# Changes to a minibinder against a bacterial acyl-CoA thioesterase

The starting design was an 83-residue minibinder that sat against a bacterial acyl-CoA thioesterase, with one strand paired to a target strand and its first helix lying alongside. All structures and binding changes here came from a computational model assessing predicted interfaces, and none was measured.

Target sequence: MFRHQHRVSYAECTVGNHIYHSRYLDLLEAARGEFLRSLGTTVLELQERDCIFPVVEARLRYKAPARYDDLLTIEVWPTLVEKVRVNFGHRILNQNGKLILEAETFHVCTGIDEKPKRVPEELAAKIQPHLQSSLFS

Starting design: MYRYRIVLRRPPPEVQRLWDELLDALIVELLEHGVEADGAARPQAIEAVVADPEVERLVDRYIAMMERVADEGTLEVVKERVG

Predicted complex (target, then binder):
Amino acid sequence: MFRHQHRVSYAECTVGNHIYHSRYLDLLEAARGEFLRSLGTTVLELQERDCIFPVVEARLRYKAPARYDDLLTIEVWPTLVEKVRVNFGHRILNQNGKLILEAETFHVCTGIDEKPKRVPEELAAKIQPHLQSSLFS
Amino acid sequence: MYRYRIVLRRPPPEVQRLWDELLDALIVELLEHGVEADGAARPQAIEAVVADPEVERLVDRYIAMMERVADEGTLEVVKERVG
């Protein structure tokens, strides 16, 4: 299981001392970027090869608020890799192991022009061994 | 009890910012009352099942605030009796 740690900053929080719900997608995106880096590539490297992965859908389950200075562990795993599609599951736990959020993001491989294209074979091969179950049936 | 689904479809940036604040407050209020919330993006949506009339009134109040600033076709609300 790939894990990425993130310390919650004030910039991410409301005056009520919890992360804005929309900020979770930014945290998930950062964690996905680190997952790709762990496989020996980067979002920028893929983009330079005219390959991007726009999110076409995201589903989230909010379980508990995260607060300023929480140390979040963001788990990331691929749930699907197909000819033009890649999906990722995510789980966020706080420093006490409490479940904060579950999420799945659904992506299509495109060029910069946003027209669908095949997932690069070498990337698909690197992702395939890490496949785990979807959070949303 | 009632299932609520609140969907925001492509609003102008200023409406989006206000709604982010209202949706955020609603999610936290639901969690504080022991009600789990499901979300989606593209379009942005929040869904919850509410049994407690006090929480129902709370959700209805947030919906009313969202409706006051909604442009035609940007807010979709479904409130459906379930069980």
């Amino acid at each position: 299981m790939f894990r990425h740690q993130h310390r919650v900053s004030y910039a991410e929080c409301t005056v009520g001392n919890h992360i804005y719900h929309s900020r979770y997608l930014d945290l998930l995106e950062a964690a996905r970027g680190e997952f790709l880096r762990s496989l020996g590539t980067t979002v920028l490297e893929l983009q330079e090869r005219d390959c991007i992965f726009p999110v076409v859908e995201a589903r989230l389950r909010y379980k508990a608020p995260a607060r300023y200075d929480d140390l979040l562990t963001i788990e990331v795993w691929p749930t699907l890799v197909e000819k033009v599609r890649v999906n990722f599951g995510h789980r966020i736990l706080n420093q006490n192991g409490k479940l904060i959020l579950e999420a799945e993001t659904f992506h299509v491989c495109t060029g910069i022009d946003e027209k669908p294209k095949r997932v690069p074979e070498e990337l698909a091969a690197k992702i395939q061994p890490h496949l785990q179950s979807s959070l949303f049936s | 009890m009632y299932r609520y689904r609140i969907v925001l479809r492509r609003p102008p940036p200023e409406v989006q910012r206000l709604w982010d604040e209202l949706l955020d407050a609603l999610i936290v209020e639901l969690l504080e009352h022991g009600v789990e919330a499901d979300g989606a993006a593209r379009p942005q949506a929040i869904e919850a099942v509410v049994a407690d009339p006090e929480v129902e009134r709370l959700v209805d109040r947030y919906i009313a605030m969202m409706e006051r600033v909604a442009d035609e076709g940007t807010l979709e609300v479904v409130k459906e009796r379930v069980g």

Along the binder's second strand and the following loop, Ala37, Gly39 and Ala41 made main-chain hydrogen bonds with target Tyr62, Leu60 and Ala58, respectively. On the binder's helix, Asp24 hydrogen-bonded to target His18 and the backbone of target His21, while Ile27, Val28 and Leu31 together covered those histidines and target Tyr62 through Ala64. Binder Glu36 formed a salt bridge with target Lys63.

## Trial 1: D20N/E36R

After D20N/E36R, the binder showed a large loss in predicted affinity relative to the starting design. Binder Asp20 had only grazed target His21, but Glu36 had paired with target Lys63, and arginine there would bring two positive charges together. The variant could not be placed reliably, so repulsion was only a plausible explanation. Neither change was kept.

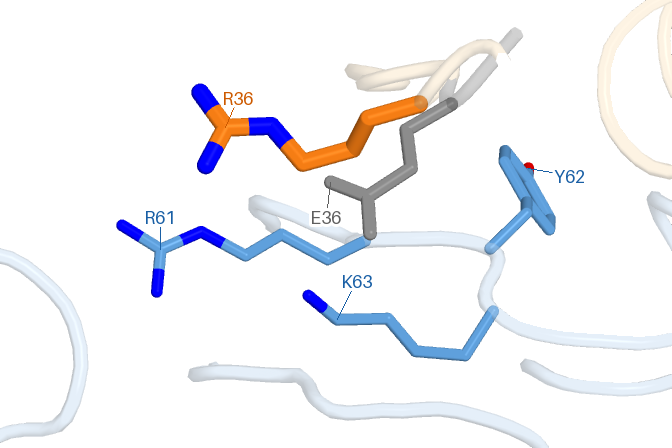
E36R near target Arg61, Tyr62 and Lys63, with the old side chain gray, the new one orange and target residues blue. Each close-up shows one of several predicted models, with close polar atoms joined by dashes; the discussion ignores those that don't recur across predictions.

## Trial 2: H33N/A37V/A41T

The binder bearing H33N/A37V/A41T was predicted to underperform the starting design badly. Binder His33 had made no lasting target contact, whereas both alanines belonged to the strand pairing. Valine and threonine generally suit strands and retain the same backbone bonding groups. With no dependable bound structure, the contacts did not explain the loss, and the set was dropped.

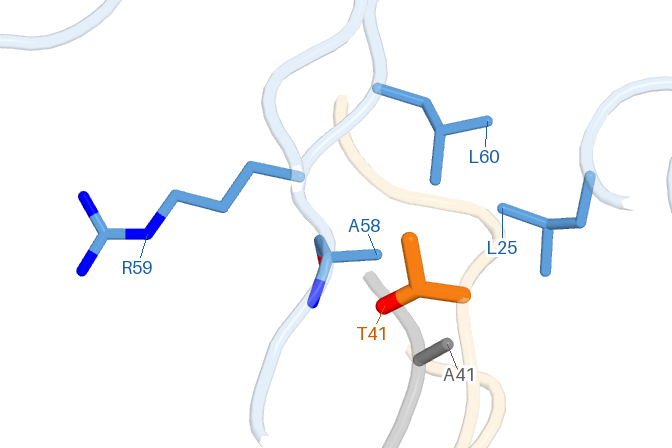
A41T overlaid on the earlier pose, with target Leu25, Ala58, Arg59 and Leu60.

## Trial 3: I27F/E36D/G39A

What I27F/E36D/G39A did was sharply reduce predicted binding, and it was discarded. Binder Ile27 had rested against target His21 and Tyr62, where a phenyl ring might have been too bulky. Aspartate shortened the reach toward target Lys63, and alanine added a methyl near target Leu60. The variant's placement was too uncertain to separate these effects.

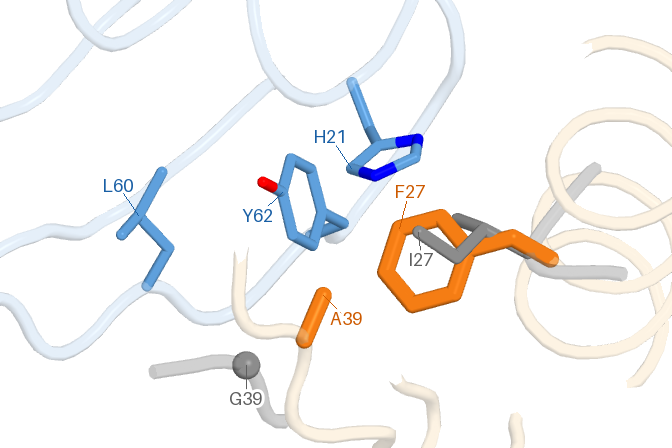
G39A and I27F beside target His21, Leu60 and Tyr62.

## Trial 4: L23F/R42W

After L23F/R42W, computed affinity fell far below that of the starting design, which stayed in place. Binder Leu23 had just brushed target His21, and Arg42 had hydrogen-bonded to the backbone of target Val55. No clear binding mode emerged. Losing that bond or accommodating two rigid rings could have been responsible.

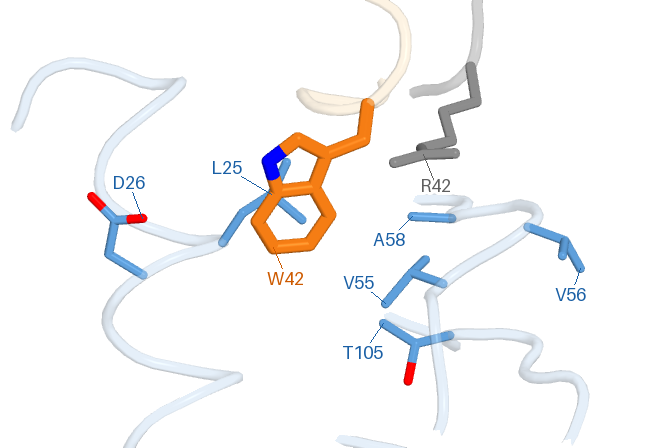
R42W superimposed on the earlier pose, with target Leu25, Asp26, Val55 and Val56 among its neighbours.

## Trial 5: E21R/E32A/G39F

The binder bearing E21R/E32A/G39F performed like the starting design in the predictions. Binder Phe39 kept the backbone bond with target Leu60 and laid its ring against target Leu60 and Tyr62, so glycine was not required there. Binder Asp20 and Arg21 gained main-chain bonds to target Tyr20, binder Asp24 added a bond to target His21, and binder Asp38 met target Arg61. Alanine at 32 gave up a faint contact with target Arg67. The extra contacts brought no net benefit, and the changes were not adopted.

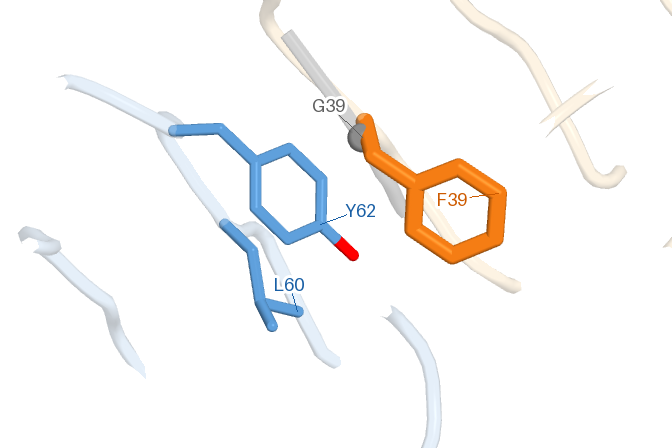
G39F with target Leu60 and Tyr62.

## Trial 6: D20N/A37E/G39L

The effect of D20N/A37E/G39L was to weaken modelled binding greatly. The complex was poorly defined, and the changes were left behind. Glutamate at binder position 37 may have been costly because it put a charge beside the ring of target Tyr62. Bulk alone was a weak explanation at 39, given the phenylalanine result, and D20N had again come with other changes.

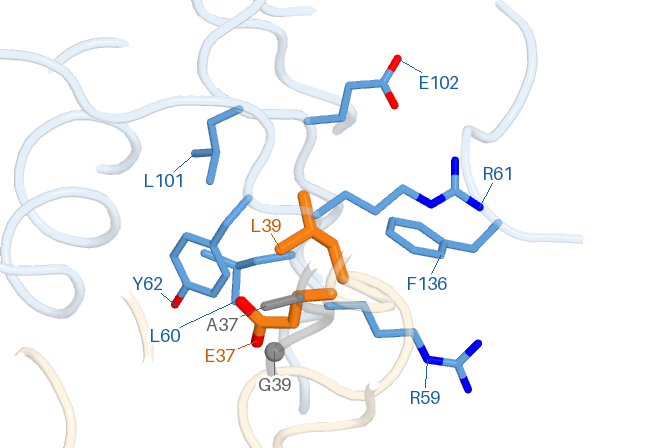
G39L and A37E laid onto the earlier pose, with target residues including Arg59, Leu60, Arg61 and Tyr62.

## Trial 7: L23R/E32S

After L23R/E32S, the binder lost much of its predicted affinity, so the starting design remained the best design so far. Binder Leu23 and Glu32 had made only glancing contacts, with target His21 and Arg67 respectively, and the variant had no trustworthy placement. Such light contacts did not account for so large a loss.

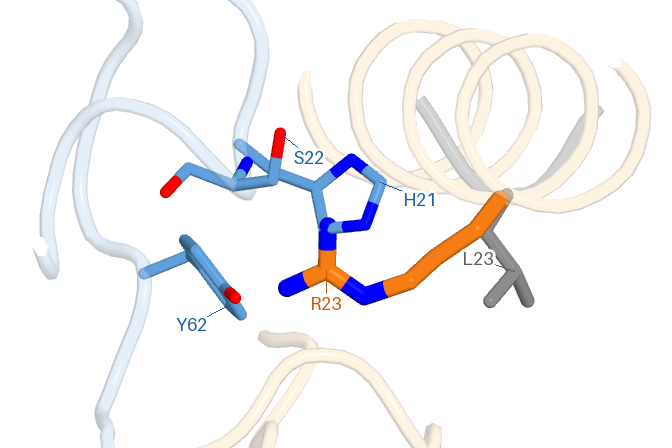
L23R overlaid on the earlier pose, near target His21, Ser22 and Tyr62.

## Trial 8: L23N/I27F

The binder bearing L23N/I27F underperformed the starting design in the calculation and was not kept. Its position on the target was uncertain. Phenylalanine may again have fitted poorly where binder Ile27 had met target His21 and Tyr62, although asparagine at 23, a weaker helix former than leucine, could also have contributed.

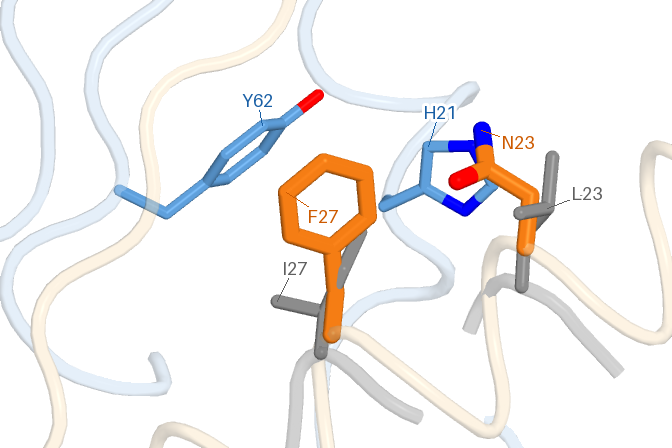
I27F and L23N with target His21 and Tyr62.

## Trial 9: D20E/A40S

What D20E/A40S did was boost predicted binding. Where binder Asp20 had only skimmed target His21, Glu20 made a main-chain hydrogen bond to target Tyr20. Binder Glu21 did likewise, and Asp24 gained a bond to target His21. Binder Ser40, like the alanine before it, hardly engaged target Ala58 through Leu60. This suggested a better-seated helix, though similar bonds had appeared in trial 5 without a gain. Both changes were carried forward.

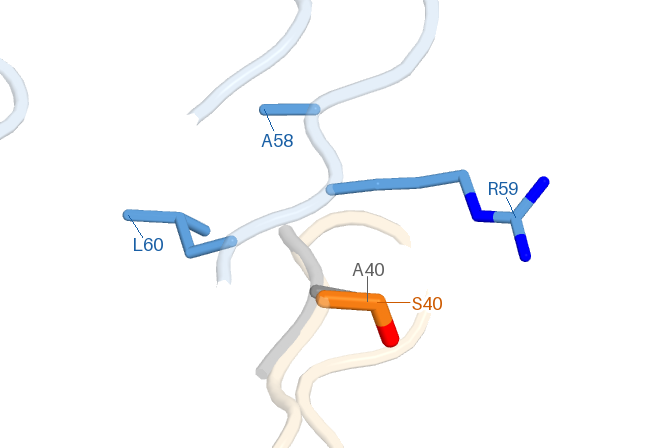
A40S alongside target Ala58, Arg59 and Leu60.

## Trial 10: E21L/I27M

After E21L/I27M, expected affinity dropped steeply relative to the best design so far, and the pair was rejected. Binder Glu21 had leaned on target Tyr20 as well as bonding to it, and Ile27 had fitted against target His21 and Tyr62. Flexible methionine may have been a poor substitute for branched isoleucine, but there was no reliable complex to confirm it.

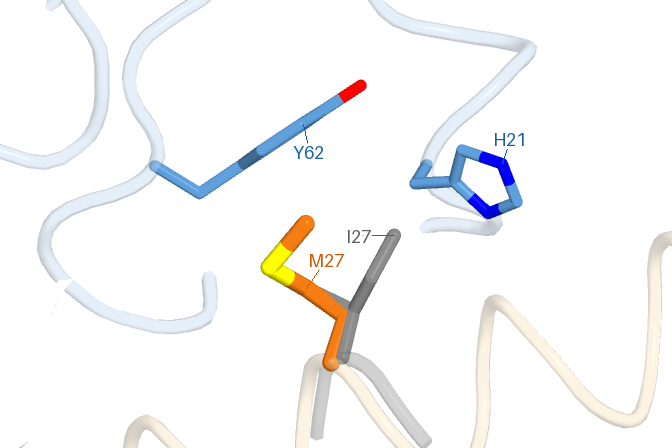
I27M next to target His21 and Tyr62.

## Trial 11: E20K/G39L

The binder bearing E20K/G39L was predicted to fall far short of the best design so far and was set aside. Lysine reversed the charge at the position bonded to target Tyr20, while leucine added a branched side chain near target Leu60. Both original bonds had used the binder's main chain, so neither was necessarily forfeited. The unresolved binding mode left the cause open.

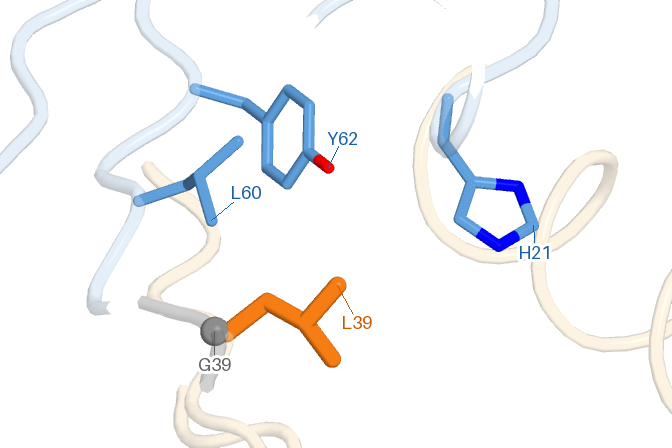
G39L with target His21, Leu60 and Tyr62.

## Trial 12: E21M/E36Q/G39L

What E21M/E36Q/G39L did was cut computed binding severely, and it went no further. Glutamine removed the charge that binder Glu36 had offered target Lys63, and methionine replaced the glutamate beside target Tyr20. No convincing complex formed in the model. Leucine at 39 had now featured in three large losses, though never alone.

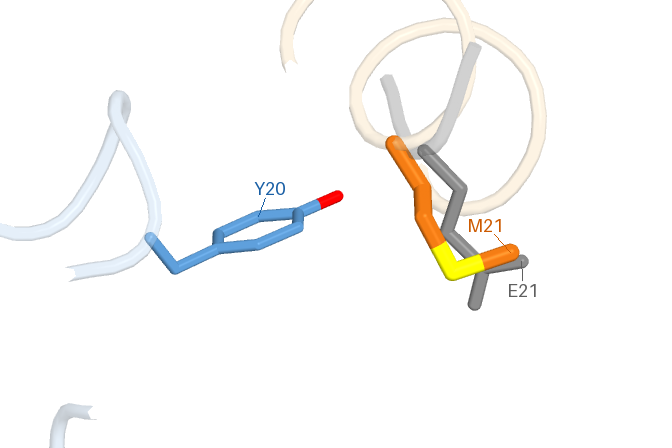
E21M superimposed on the earlier pose, beside target Tyr20.

## Trial 13: E21Y/D24Q/E32Y

After E21Y/D24Q/E32Y, the binder showed a large predicted loss in affinity, leaving the best design so far unchanged. Binder Asp24 had nestled among target His18, Tyr20 and His21, bonding to both histidines, and a longer, neutral glutamine probably suited that site less well. The tyrosines replaced one glutamate touching target Tyr20 and another with no persistent partner. Their share was unclear because the variant could not be positioned with confidence.

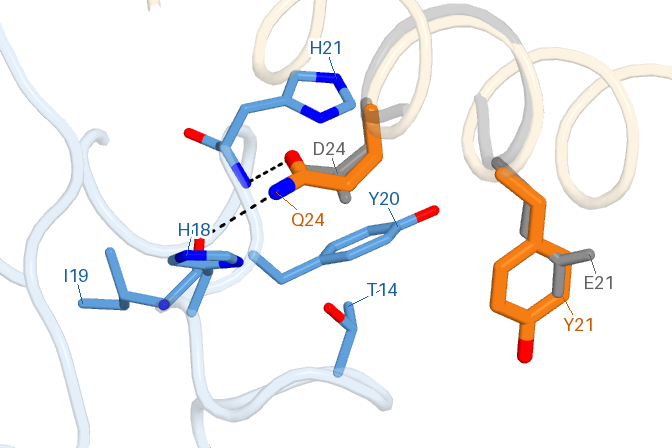
D24Q and E21Y among target Thr14, His18, Ile19, Tyr20 and His21.

## Trial 14: A41T/Q44P/M65R

The binder bearing A41T/Q44P/M65R outperformed the best design so far by a wide predicted margin. Binder Thr41 kept the main-chain pairing with target Ala58 and added a side-chain hydrogen bond to that residue's backbone, while binder Arg42 came to rest against target Glu57. Binder Pro44 gave up glutamine's by then faint contact with target His21 but may have stiffened the loop. Binder Arg65, on the second helix, had no stable target contact.

Meanwhile, binder Glu20 and Glu21 lost their bonds to target Tyr20, and binder Asp24 lost its bond to target His18. A hydroxyl securing the end of the strand pairing was an attractive explanation for the net gain, but A41T had also been in the losing set of trial 2 and could not take sole credit. All three changes were kept.

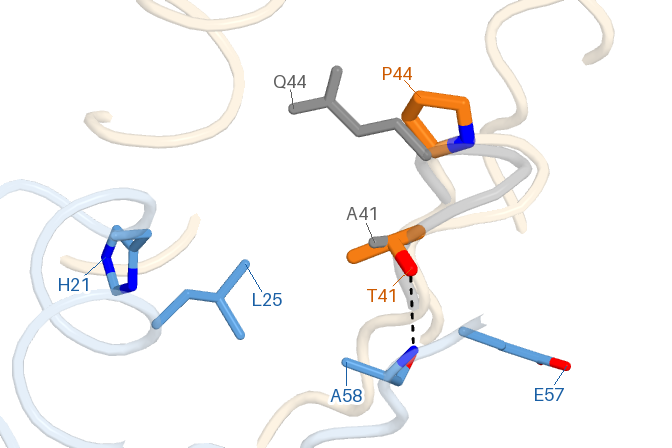
A41T and Q44P with target His21, Leu25, Glu57 and Ala58.

## Trial 15: I27T/E36K

The effect of I27T/E36K was to reduce predicted binding greatly, and neither change was retained. Binder Thr27 still touched target His21 and Tyr62, though with less nonpolar surface to offer. Binder Lys36 still lay against target Lys63, but like charges had replaced the salt bridge. New contacts from binder Ser40 to target Arg59 and binder Ile46 to target Tyr62 did not compensate. Apparently the chemistry of these pairs mattered more than their proximity.

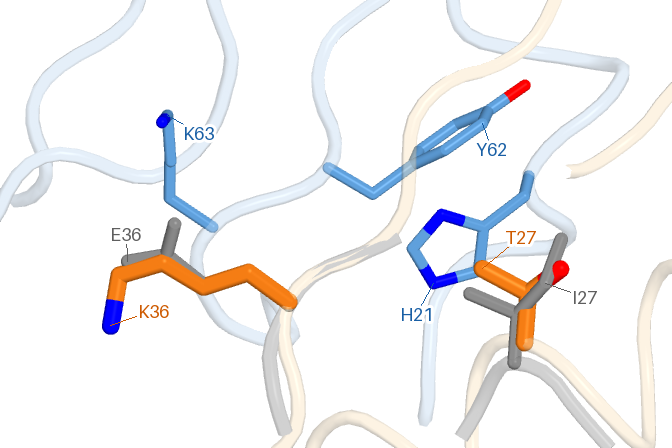
I27T and E36K beside target His21, Tyr62 and Lys63.

## Trial 16: D24N/L31E/A37L

After D24N/L31E/A37L, modelled affinity was far below that of the best design so far, and the set was dropped. Binder Leu31 had covered target Tyr62 through Pro65, where partly burying a glutamate would likely be costly. Asparagine also removed the charge beside target His21, and leucine at 37 might have crowded target Tyr62. Without a well-defined complex, all three remained suspects.

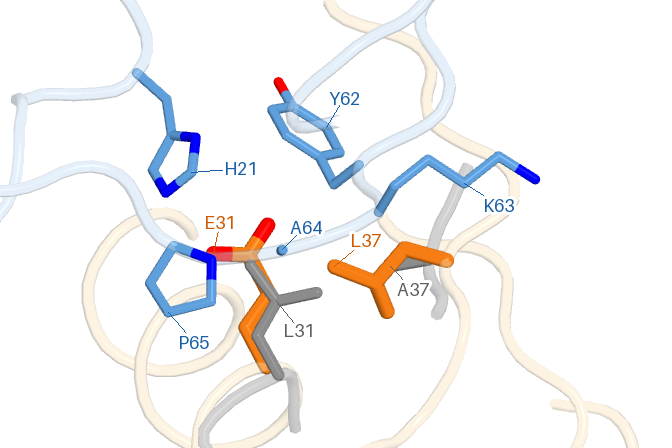
L31E and A37L laid onto the earlier pose, with target His21 and Tyr62 through Pro65.

## Trial 17: E20D/A37V/A45S

The binder bearing E20D/A37V/A45S was predicted to outperform the best design so far, and took its place. Binder Val37 retained alanine's backbone bond and side-chain contact with target Tyr62, perhaps fitting more snugly and favoring the strand conformation. The restored binder Asp20 made a main-chain bond to target Tyr20, and binder Asp24 recovered its bond to target His18 and its contacts with target His18 and Tyr20. Binder Ser45 had no regular partner on the target.

Since both directions of the aspartate–glutamate swap at 20 had accompanied gains, neither residue looked inherently better. With A37V and A41T now both accepted, the loss in trial 2 pointed to H33N or the different sequence background.

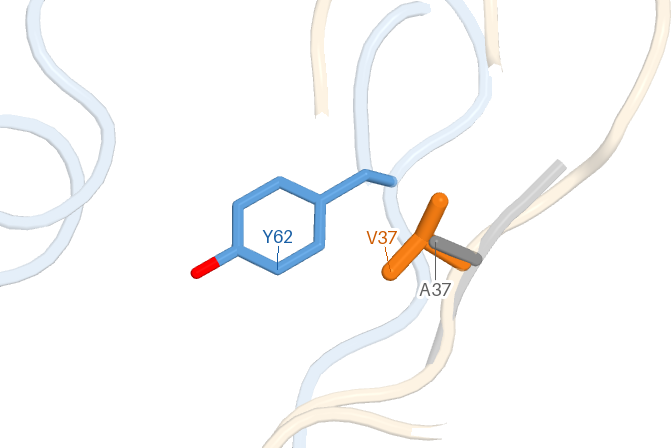
A37V against target Tyr62.

## Trial 18: E36Y/V37E

What E36Y/V37E did was lower expected binding drastically, and it was discarded. The bound arrangement was uncertain, but tyrosine could not reproduce the salt bridge from binder Glu36 to target Lys63, and glutamate put a charge where binder Val37 had met target Tyr62. Either could have driven the loss.

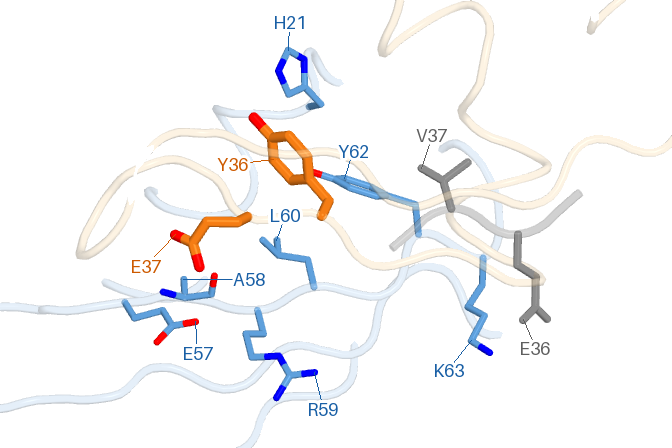
E36Y and V37E overlaid on the earlier pose, with target residues including His21, Leu60, Tyr62 and Lys63.

## The resulting design

The best design overall came from trial 17. It carried A37V/A40S/A41T/Q44P/A45S/M65R relative to the start and was predicted to bind far better, with a confidently modelled interface.

Final sequence: MYRYRIVLRRPPPEVQRLWDELLDALIVELLEHGVEVDGSTRPPSIEAVVADPEVERLVDRYIARMERVADEGTLEVVKERVG

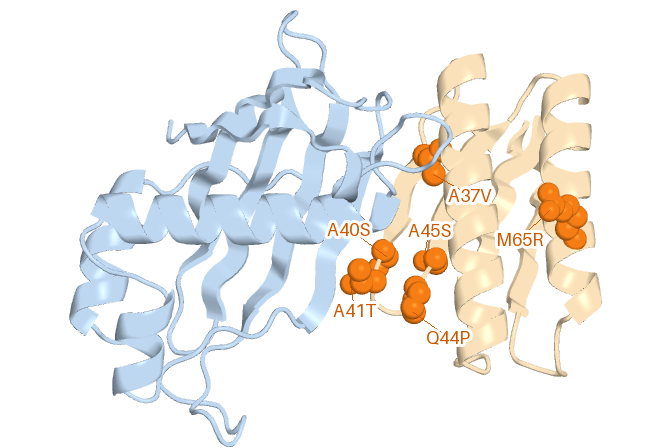
The whole final complex, with the target pale blue, the binder pale orange and side chains that differ from the start as orange spheres.

## What this target wants from a binder

The predictions favored backbone pairing from binder positions 37, 39 and 41 to target Tyr62, Leu60 and Ala58. A small nonpolar residue suited 37, with valine in the best design. Glycine served at 39, where phenylalanine was also tolerated, and threonine at 41 supplied an extra hydrogen bond in a loop that also held Pro44.

On the binder's helix, they favored aspartate at 24 for target His18 and His21, followed by aliphatic Ile27, Val28 and Leu31 over those histidines and target Tyr62 through Pro65. Acidic residues at binder positions 20 and 21 met target Tyr20 through the main chain. Binder Glu36 paired with target Lys63, and in the final complex binder Glu32 paired with target Arg67.

The predictions disfavored every variant that replaced binder Leu23, Asp24, Ile27, Leu31, Glu36 or Arg42, put asparagine or lysine at 20, put glutamate or leucine at 37, or put alanine or leucine at 39. All of these changes came in combination, so the warnings were firmest where varied replacements repeatedly accompanied losses at a clear contact, namely binder Ile27 and Glu36.